# Substitutions in a minibinder against an archaeal DUF72 protein

Target, an archaeal DUF72 domain-containing protein: MMIKVGCCGFAKGKKEYFKHFKLVEIQQTFYRIIPEDTLERWRREAPDDFEFTVKAFQGISHPIRSPTWRRSGLELKGDEKYGNLQPSKEVMDSWEITRKACKILGARICVIQLPKGFKDTEENIRNAKEFFSNIDRKDLEIAIELRGWKDENIKRLCEEFDLIDCRDPFASRPTYIGQRSISYLRLHGSPPGSKMYSYRYTDDDLSKLAKMVREIGGRESYVLFNNIYMFDDAKRFIEAVRVTG

Starting minibinder, 93 residues: SKLEKFLDKLLDEDFQKKLSIEEVIKLIKIIKKLIKAAEKNGADDKIISKLYVVLRKLKLVLIQKEAKEYGEFDDPDDLYDMMSDVFDDDDDD

This is the structural model for those sequences.
Amino acid sequence: MMIKVGCCGFAKGKKEYFKHFKLVEIQQTFYRIIPEDTLERWRREAPDDFEFTVKAFQGISHPIRSPTWRRSGLELKGDEKYGNLQPSKEVMDSWEITRKACKILGARICVIQLPKGFKDTEENIRNAKEFFSNIDRKDLEIAIELRGWKDENIKRLCEEFDLIDCRDPFASRPTYIGQRSISYLRLHGSPPGSKMYSYRYTDDDLSKLAKMVREIGGRESYVLFNNIYMFDDAKRFIEAVRVTG
Amino acid sequence: SKLEKFLDKLLDEDFQKKLSIEEVIKLIKIIKKLIKAAEKNGADDKIISKLYVVLRKLKLVLIQKEAKEYGEFDDPDDLYDMMSDVFDDDDDD
Repeated sequence: MMIKVGCCGFAKGKKEYFKHFKLVEIQQTFYRIIPEDTLERWRREAPDDFEFTVKAFQGISHPIRSPTWRRSGLELKGDEKYGNLQPSKEVMDSWEITRKACKILGARICVIQLPKGFKDTEENIRNAKEFFSNIDRKDLEIAIELRGWKDENIKRLCEEFDLIDCRDPFASRPTYIGQRSISYLRLHGSPPGSKMYSYRYTDDDLSKLAKMVREIGGRESYVLFNNIYMFDDAKRFIEAVRVTG
Repeated sequence: SKLEKFLDKLLDEDFQKKLSIEEVIKLIKIIKKLIKAAEKNGADDKIISKLYVVLRKLKLVLIQKEAKEYGEFDDPDDLYDMMSDVFDDDDDD
């Protein structure tokens, strides 16, 4: 089992980050359309053995009314055709933007995070199935985070389309890790803490996390920290995995 | 040190509650400048790490205050989605 540890973003300056980590989940690709020249520069700045994963553009997942669009730098007024995996040109264009970013960065894994308001209604399930039927994902692994769905519905979707069920393992366990035996775990701090993102993981938490990652299993496990203390907590987790393995 | 006391104050929740949105934005700009200077001058790694923690916390505080001020959330769980990507996007092209 290979455990790959990184952060949701360059938690410190890039030079310092590359000294400690071989993995990042890039977040800017979620908020904005990133110019290709910028993506090419990021790939060139990173060591050859450094791995990017890509958080998919919010046009796929988040309706325009979501507050996340305020950070996009785009002036998208009144267009209800973004988000929620809708069968729209806008969602499919958002996939192409994401796919190109993955290609330029050399990413193996794309993360699609749906907002909690995207419930497992009959319509939303139908739209999810249509979306994954119609995209050209090439060789990409897709990790999906369905915060508002029941486990049985997540499992069915993930099994049907070979999607990695992305979880915070302190909250719940993935129902499916994909045909290539890959788990993808994002740590949001709450749980185990009481305030999402502001939590500092304890040594006991990190020891429990290492055990949970091994219990979930897979040939590869991606563990991405997404809390304000993520640089140091992820470094401490690398050490916890080393000493317990 | 005087810098460390300043940063500790910025992490204090009671102090954060008293800040206006404009004051938080100004503090974010100050912290970004301090990070650039600290990295250029090879400052102690613990100080640089703390500066990034403070930066991320101030961005969280800004999001929370904007959500409260403008009342744009229909569902309290949408606040968690907004906070899921608290990070520095100060990447120069």

The site combined basic target residues (K12, K55, R70, R71, R147, R186) with aromatic and aliphatic ones (Y31, W42, Y197, I228, M230). The binder met it mainly through helix 4, which lay along the target's K12 and I228, and the acidic helix 5. All structures and outcomes here were computed, and none was measured in an experiment. Each variant was compared with the parent sequence, meaning the best design up to that point.

## 1. Positions 20 and 85

Changing S to T at position 20 and D to A at position 85 left predicted binding about the same. Neither loop residue at position 20 made steady contact with the target. The binder's A85 still rested against the target's Y31 without the aspartate's hydrogen bonds, suggesting that these were dispensable or offset elsewhere. The parent sequence stayed.

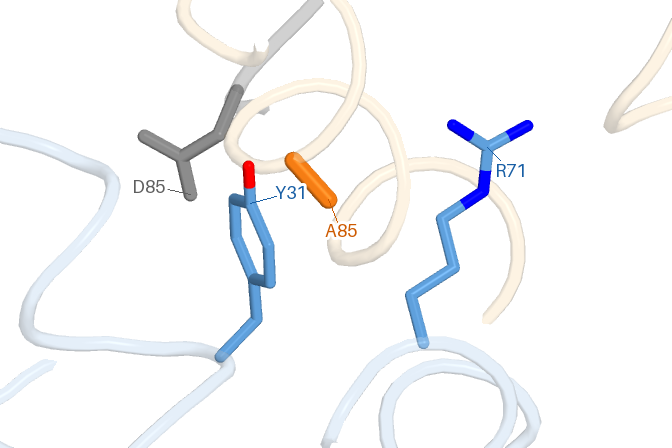
D to A at position 85 near target Y31 and R71, with the old binder laid onto the new pose, the old side chain gray, the new one orange and target residues blue. Dashes in these pictures mark polar contacts in a single prediction; some don't hold up in repeat predictions, and the text doesn't count them.

## 2. Positions 56 and 91

With R to K at position 56 and D to N at position 91, the variant was predicted to bind more weakly and was dropped. The binder's R56 had hydrogen-bonded to the backbone of target A11 and I228 and lain against M230. Lysine, lacking the broad guanidinium group, lost the I228 bond and the M230 contact. Binder N91 also lost the aspartate's hydrogen bond to target W42, so either change could have been responsible.

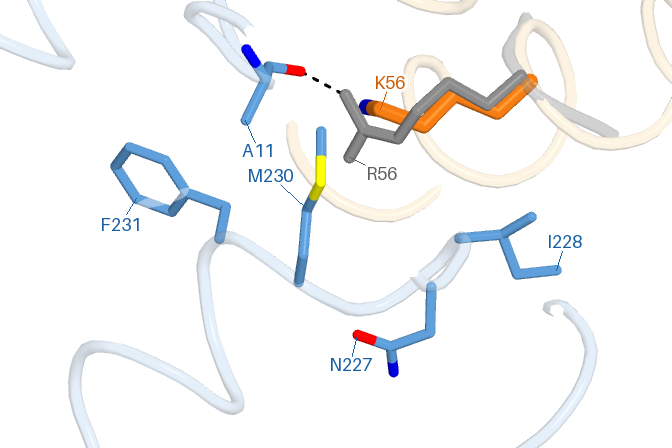
R to K at position 56, with target A11, I228 and M230.

## 3. Positions 52, 84 and 85

This variant carried Y to E at position 52, S to L at position 84 and D to Y at position 85. It scored below the parent sequence and was discarded. Binder E52 lost the tyrosine's hydrogen bond to the target's G13 backbone, L84 only grazed the target, and Y85 lay against target G9, Q27 and Y31 without hydrogen bonding. The pose shifted, perhaps to accommodate the added bulk, and salt bridges to target K12 and K195 disappeared.

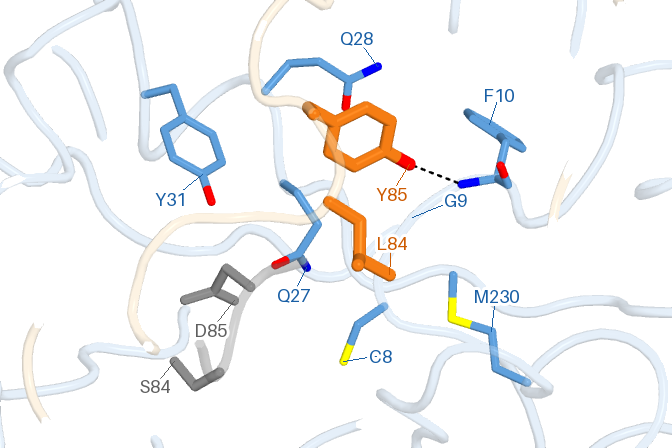
D to Y at position 85 and S to L at position 84 near target G9, Q27 and Y31, with the old binder laid onto the new pose.

## 4. Positions 56, 74 and 84

The calculation strongly disfavored R to A at position 56, D to N at position 74 and S to R at position 84. Binder A56 retained only a contact with target I228, and N74 lost the salt bridge to target R65. Binder R84 hydrogen-bonded to the target's C8 backbone, away from K55, which the serine had brushed. The lost arginine bonds plausibly contributed, though no substitution was isolated. None was kept.

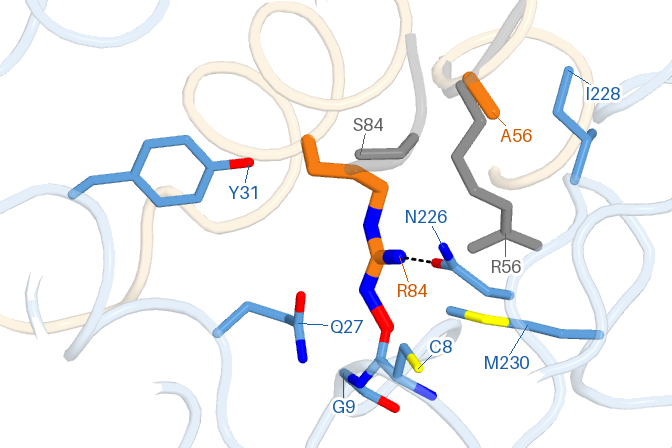
S to R at position 84 and R to A at position 56 near target C8, Y31 and I228, with the old binder laid onto the new pose.

## 5. Positions 48 and 72

I to Y at position 48 and E to W at position 72 scored level with the parent sequence, which was retained. Binder Y48 lay against target K12 as isoleucine had. In a shifted pose, binder W72 traded a salt bridge with target R70 for packing against P67 and R70, apparently an even exchange.

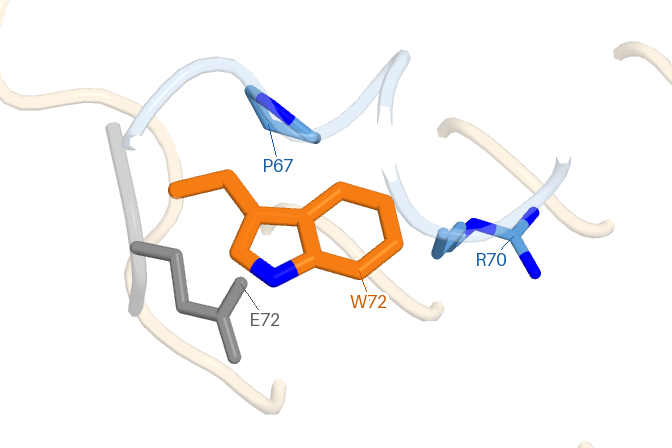
E to W at position 72, with target P67 and R70.

## 6. Positions 57 and 81

K to G at position 57 and D to H at position 81 were expected neither to help nor to hurt, and were not adopted. Glycine removed the hydrogen bond to target S198 and most contact with I228. Histidine gave up the salt bridge to target R147 and leaned on K116. The contacts did not explain why these losses were tolerated.

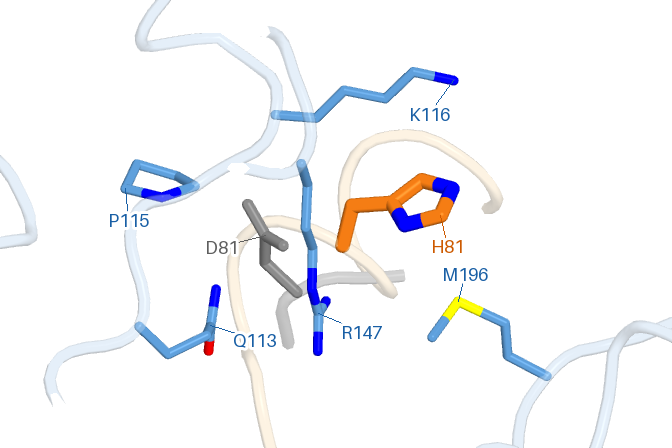
D to H at position 81, with target K116 and R147.

## 7. Positions 53 and 84

Predicted affinity was essentially unchanged by V to I at position 53 and S to D at position 84. Binder I53 kept the valine's contact with target Y229 but not I228. Binder D84 hydrogen-bonded to target Q28 and found no charged partner in this pose. The parent sequence stood.

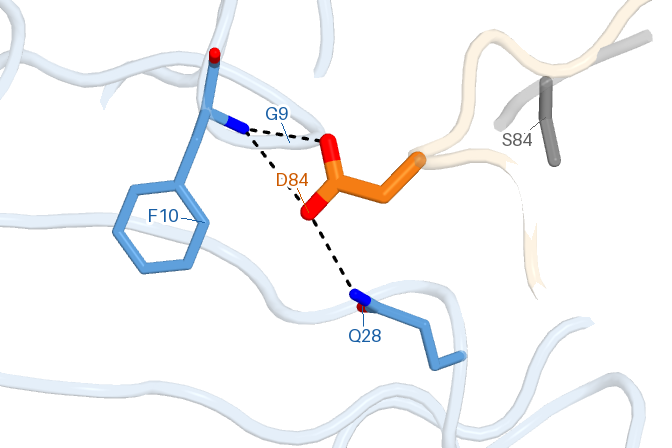
S to D at position 84 near target G9, F10 and Q28, with the old binder laid onto the new pose.

## 8. Positions 57, 85 and 91

A variant with K to M at position 57, D to A at position 85 and D to F at position 91 scored about the same and was set aside. Methionine preserved contact with target I228, alanine stayed against target Y31, and phenylalanine found no stable partner. Hydrogen bonds to target S198, Y31 and W42 were lost as the pose shifted, suggesting that none was essential.

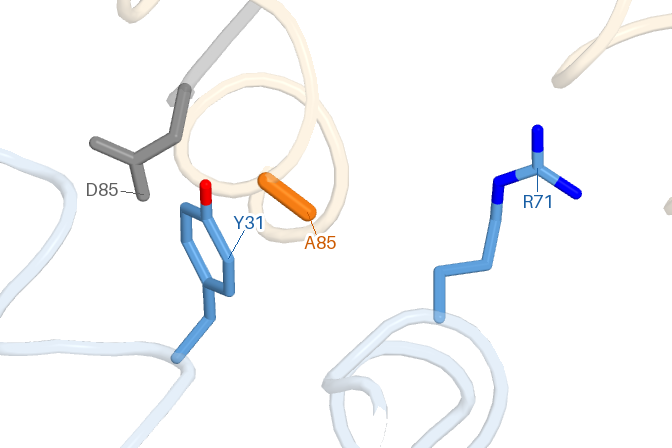
D to A at position 85 near target Y31 and R71, with the old binder laid onto the new pose.

## 9. Positions 80, 84 and 88

Y to Q at position 80, S to D at position 84 and D to G at position 88 were together predicted to bind more tightly, giving a new parent sequence. The pose shifted. Where serine had hardly engaged, binder D84 formed salt bridges with target K55, R147 and R186 and hydrogen bonds with H188, Y197 and the N226 backbone. This basic pocket suited a carboxylate despite the nearby target E145.

Binder Q80 kept the tyrosine's contacts with target M196 and Y197, and the G88 backbone gained a hydrogen bond to target Q28. Since D84 had missed the pocket in variant 7, the accompanying substitutions may have let it enter.

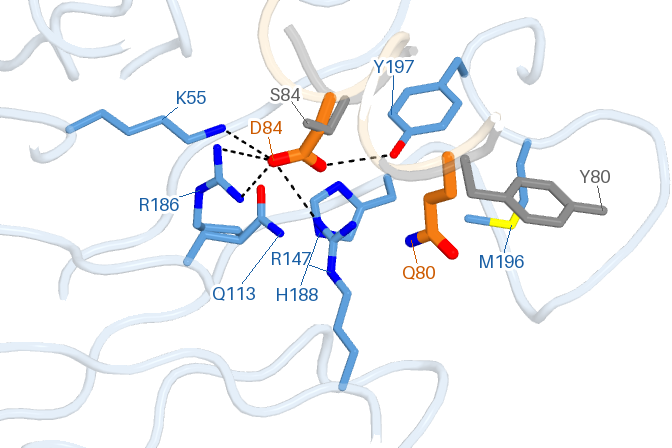
S to D at position 84 and Y to Q at position 80, with target K55, R147, R186, H188, M196 and Y197.

## 10. Positions 85 and 89

D to A at position 85 and D to I at position 89 were expected to enhance affinity, and both were carried forward. Binder A85 remained against target F30 and Y31, giving up bonds to Y31 and K55. Binder I89 lost a salt bridge to target R32 but kept its backbone bond there and added packing against R71. Nonpolar side chains may have been cheaper to bury beside target Y31. A85 had accompanied no gain earlier, so the new pose or I89 probably mattered.

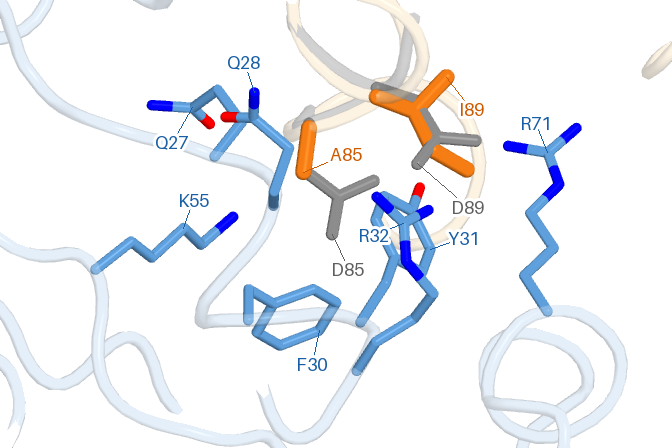
D to A at position 85 and D to I at position 89, with target F30, Y31, R32, K55 and R71.

## 11. Positions 53 and 85

The variant with V to A at position 53 and A to E at position 85 scored far below the parent sequence and was rejected. Binder A53 no longer reached target I228, although that contact had also gone in variant 7 without a predicted cost. Binder E85 gained a backbone bond to target Y31 but lost contact with F30 and formed no salt bridge. A long, unpaired acid may have disturbed helix 5, as binder F87 and I89 also lost contacts.

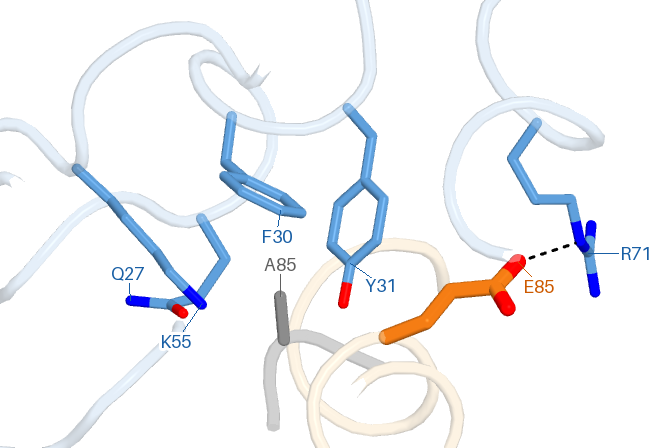
A to E at position 85, with target F30, Y31 and K55.

## 12. Positions 84 and 86

D to F at position 84 and V to L at position 86 were expected to reduce affinity and were not kept. Binder F84 lay against target R147, R186, H188 and Y197 but could make none of the aspartate's salt bridges or side-chain hydrogen bonds. Position 86 made only marginal contact before and after, so the lost charge pairing was the likelier cause.

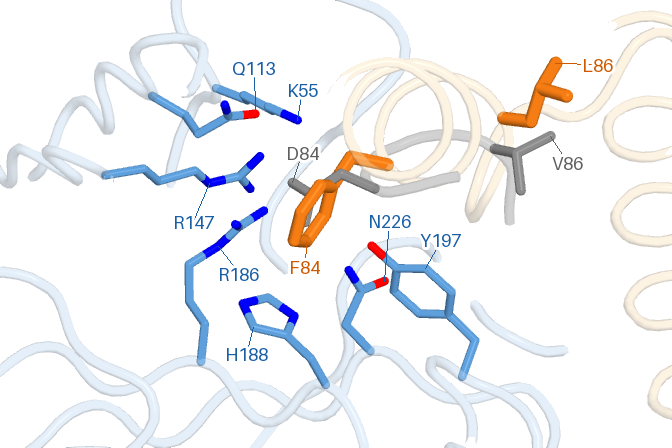
D to F at position 84 and V to L at position 86, with target K55, R147, R186, H188 and Y197.

## 13. Positions 49 and 85

The calculation favored S to T at position 49 with A to G at position 85, and this variant became the parent sequence. Threonine preserved the serine's hydrogen bond to target K12. Glycine exchanged packing against target F30 and Y31 for a backbone hydrogen bond to Y31, and the binder's M82 backbone gained one to target R71. Removing the side chain may have let helix 5 settle better, though threonine could also have contributed.

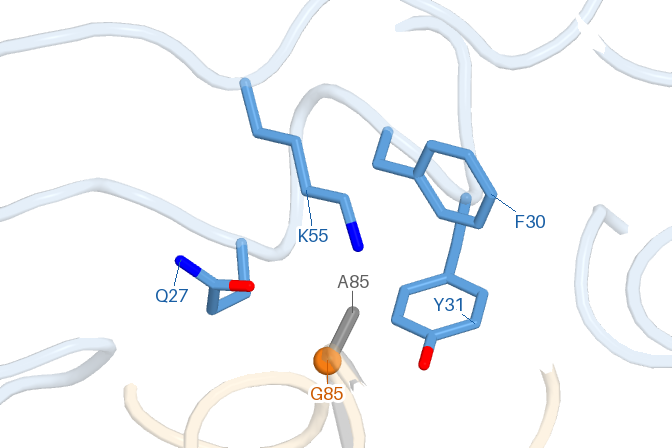
A to G at position 85, with target F30 and Y31.

## 14. Positions 77, 84 and 86

Combining D to N at position 77, D to E at position 84 and V to E at position 86 was expected to hurt, and the parent sequence stayed. Binder N77 still touched target K116, and E86 replaced a backbone bond to target Y31 with a salt bridge to R71. Binder E84 retained the pocket's salt bridges but lost the hydrogen bonds to target H188, Y197 and N226. Its extra methylene may have spoiled the geometry.

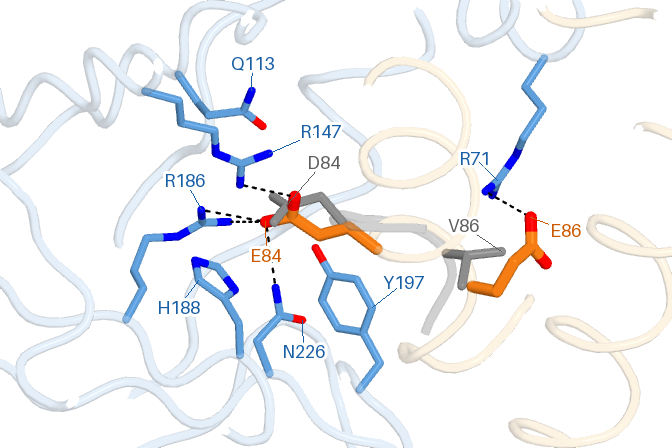
D to E at position 84 and V to E at position 86, with target R71, R147, R186, H188 and Y197.

## 15. Positions 72 and 83

E to I at position 72 and M to K at position 83 made no clear difference to predicted binding and were not adopted. Isoleucine rested against target R70 in place of the salt bridge, which again seemed replaceable. Lysine lay against target Y197 as methionine had, presumably through its aliphatic stem.

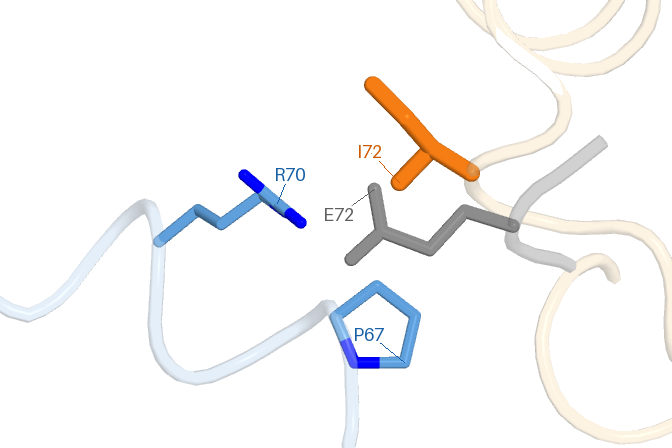
E to I at position 72, with target P67 and R70.

## 16. Positions 84 and 86

With D to W at position 84 and V to Y at position 86, the binder was predicted to bind much more weakly, and the variant was discarded. Binder W84 sat outside the basic pocket, against target Y31, N226 and M230. Binder Y86 gained a hydrogen bond to target R71 but lost the valine's backbone bond to Y31. The new contacts probably could not make up for the aspartate's network.

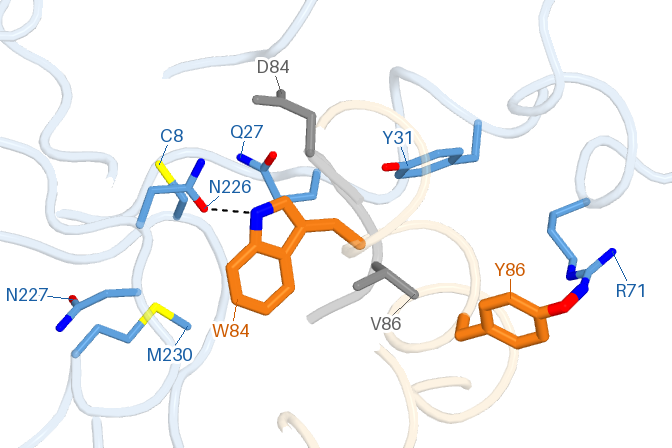
D to W at position 84 and V to Y at position 86 near target Y31, R71, N226 and M230, with the old binder laid onto the new pose.

## The final design

Variant 13 was the best overall: SKLEKFLDKLLDEDFQKKLSIEEVIKLIKIIKKLIKAAEKNGADDKIITKLYVVLRKLKLVLIQKEAKEYGEFDDPDDLQDMMDGVFGIDDDD

It differed from the start by carrying T49, Q80, D84, G85, G88 and I89. It scored far above the starting design, and its interface was modelled with confidence.

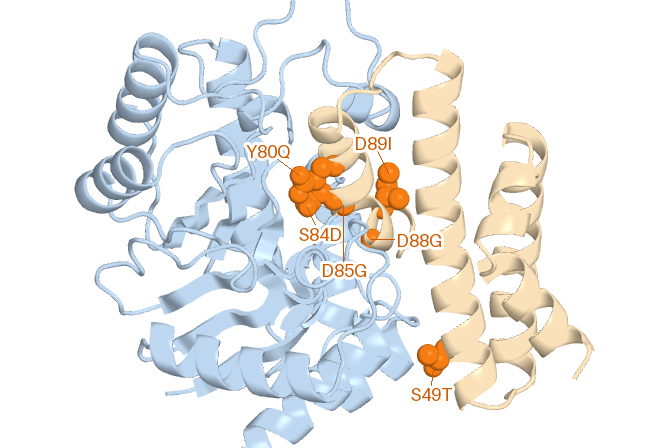
The whole final complex, with the target pale blue, the binder pale orange and side chains that differ from the start as orange spheres.

## What this target wants from a binder

The predictions favored aspartate at binder position 84, seated among target K55, R147 and R186 and hydrogen-bonded to H188 and Y197. Variants replacing it with glutamate or an aromatic residue scored lower, though position 86 always changed too. The aspartate reached this pocket in the company of Q80 and G88.

Beside target Y31, the calculation favored glycine or alanine at binder position 85, with isoleucine at 89. Variants with tyrosine or glutamate at 85 were disfavored. Binder F87 supplied nonpolar contact with target Y197, I228 and M230, but was never varied.

On helix 4, the predictions supported keeping R56 for its bonds to the backbone of target A11 and I228, a branched nonpolar residue at 53, and a small hydroxyl side chain at 49 facing target K12. Binder positions 48, 57, 72 and 83 appeared tolerant. Because substitutions always came in groups, these preferences remained inferences. The clearest patterns to avoid were shortening R56, adding bulk at 85 and displacing the seated D84.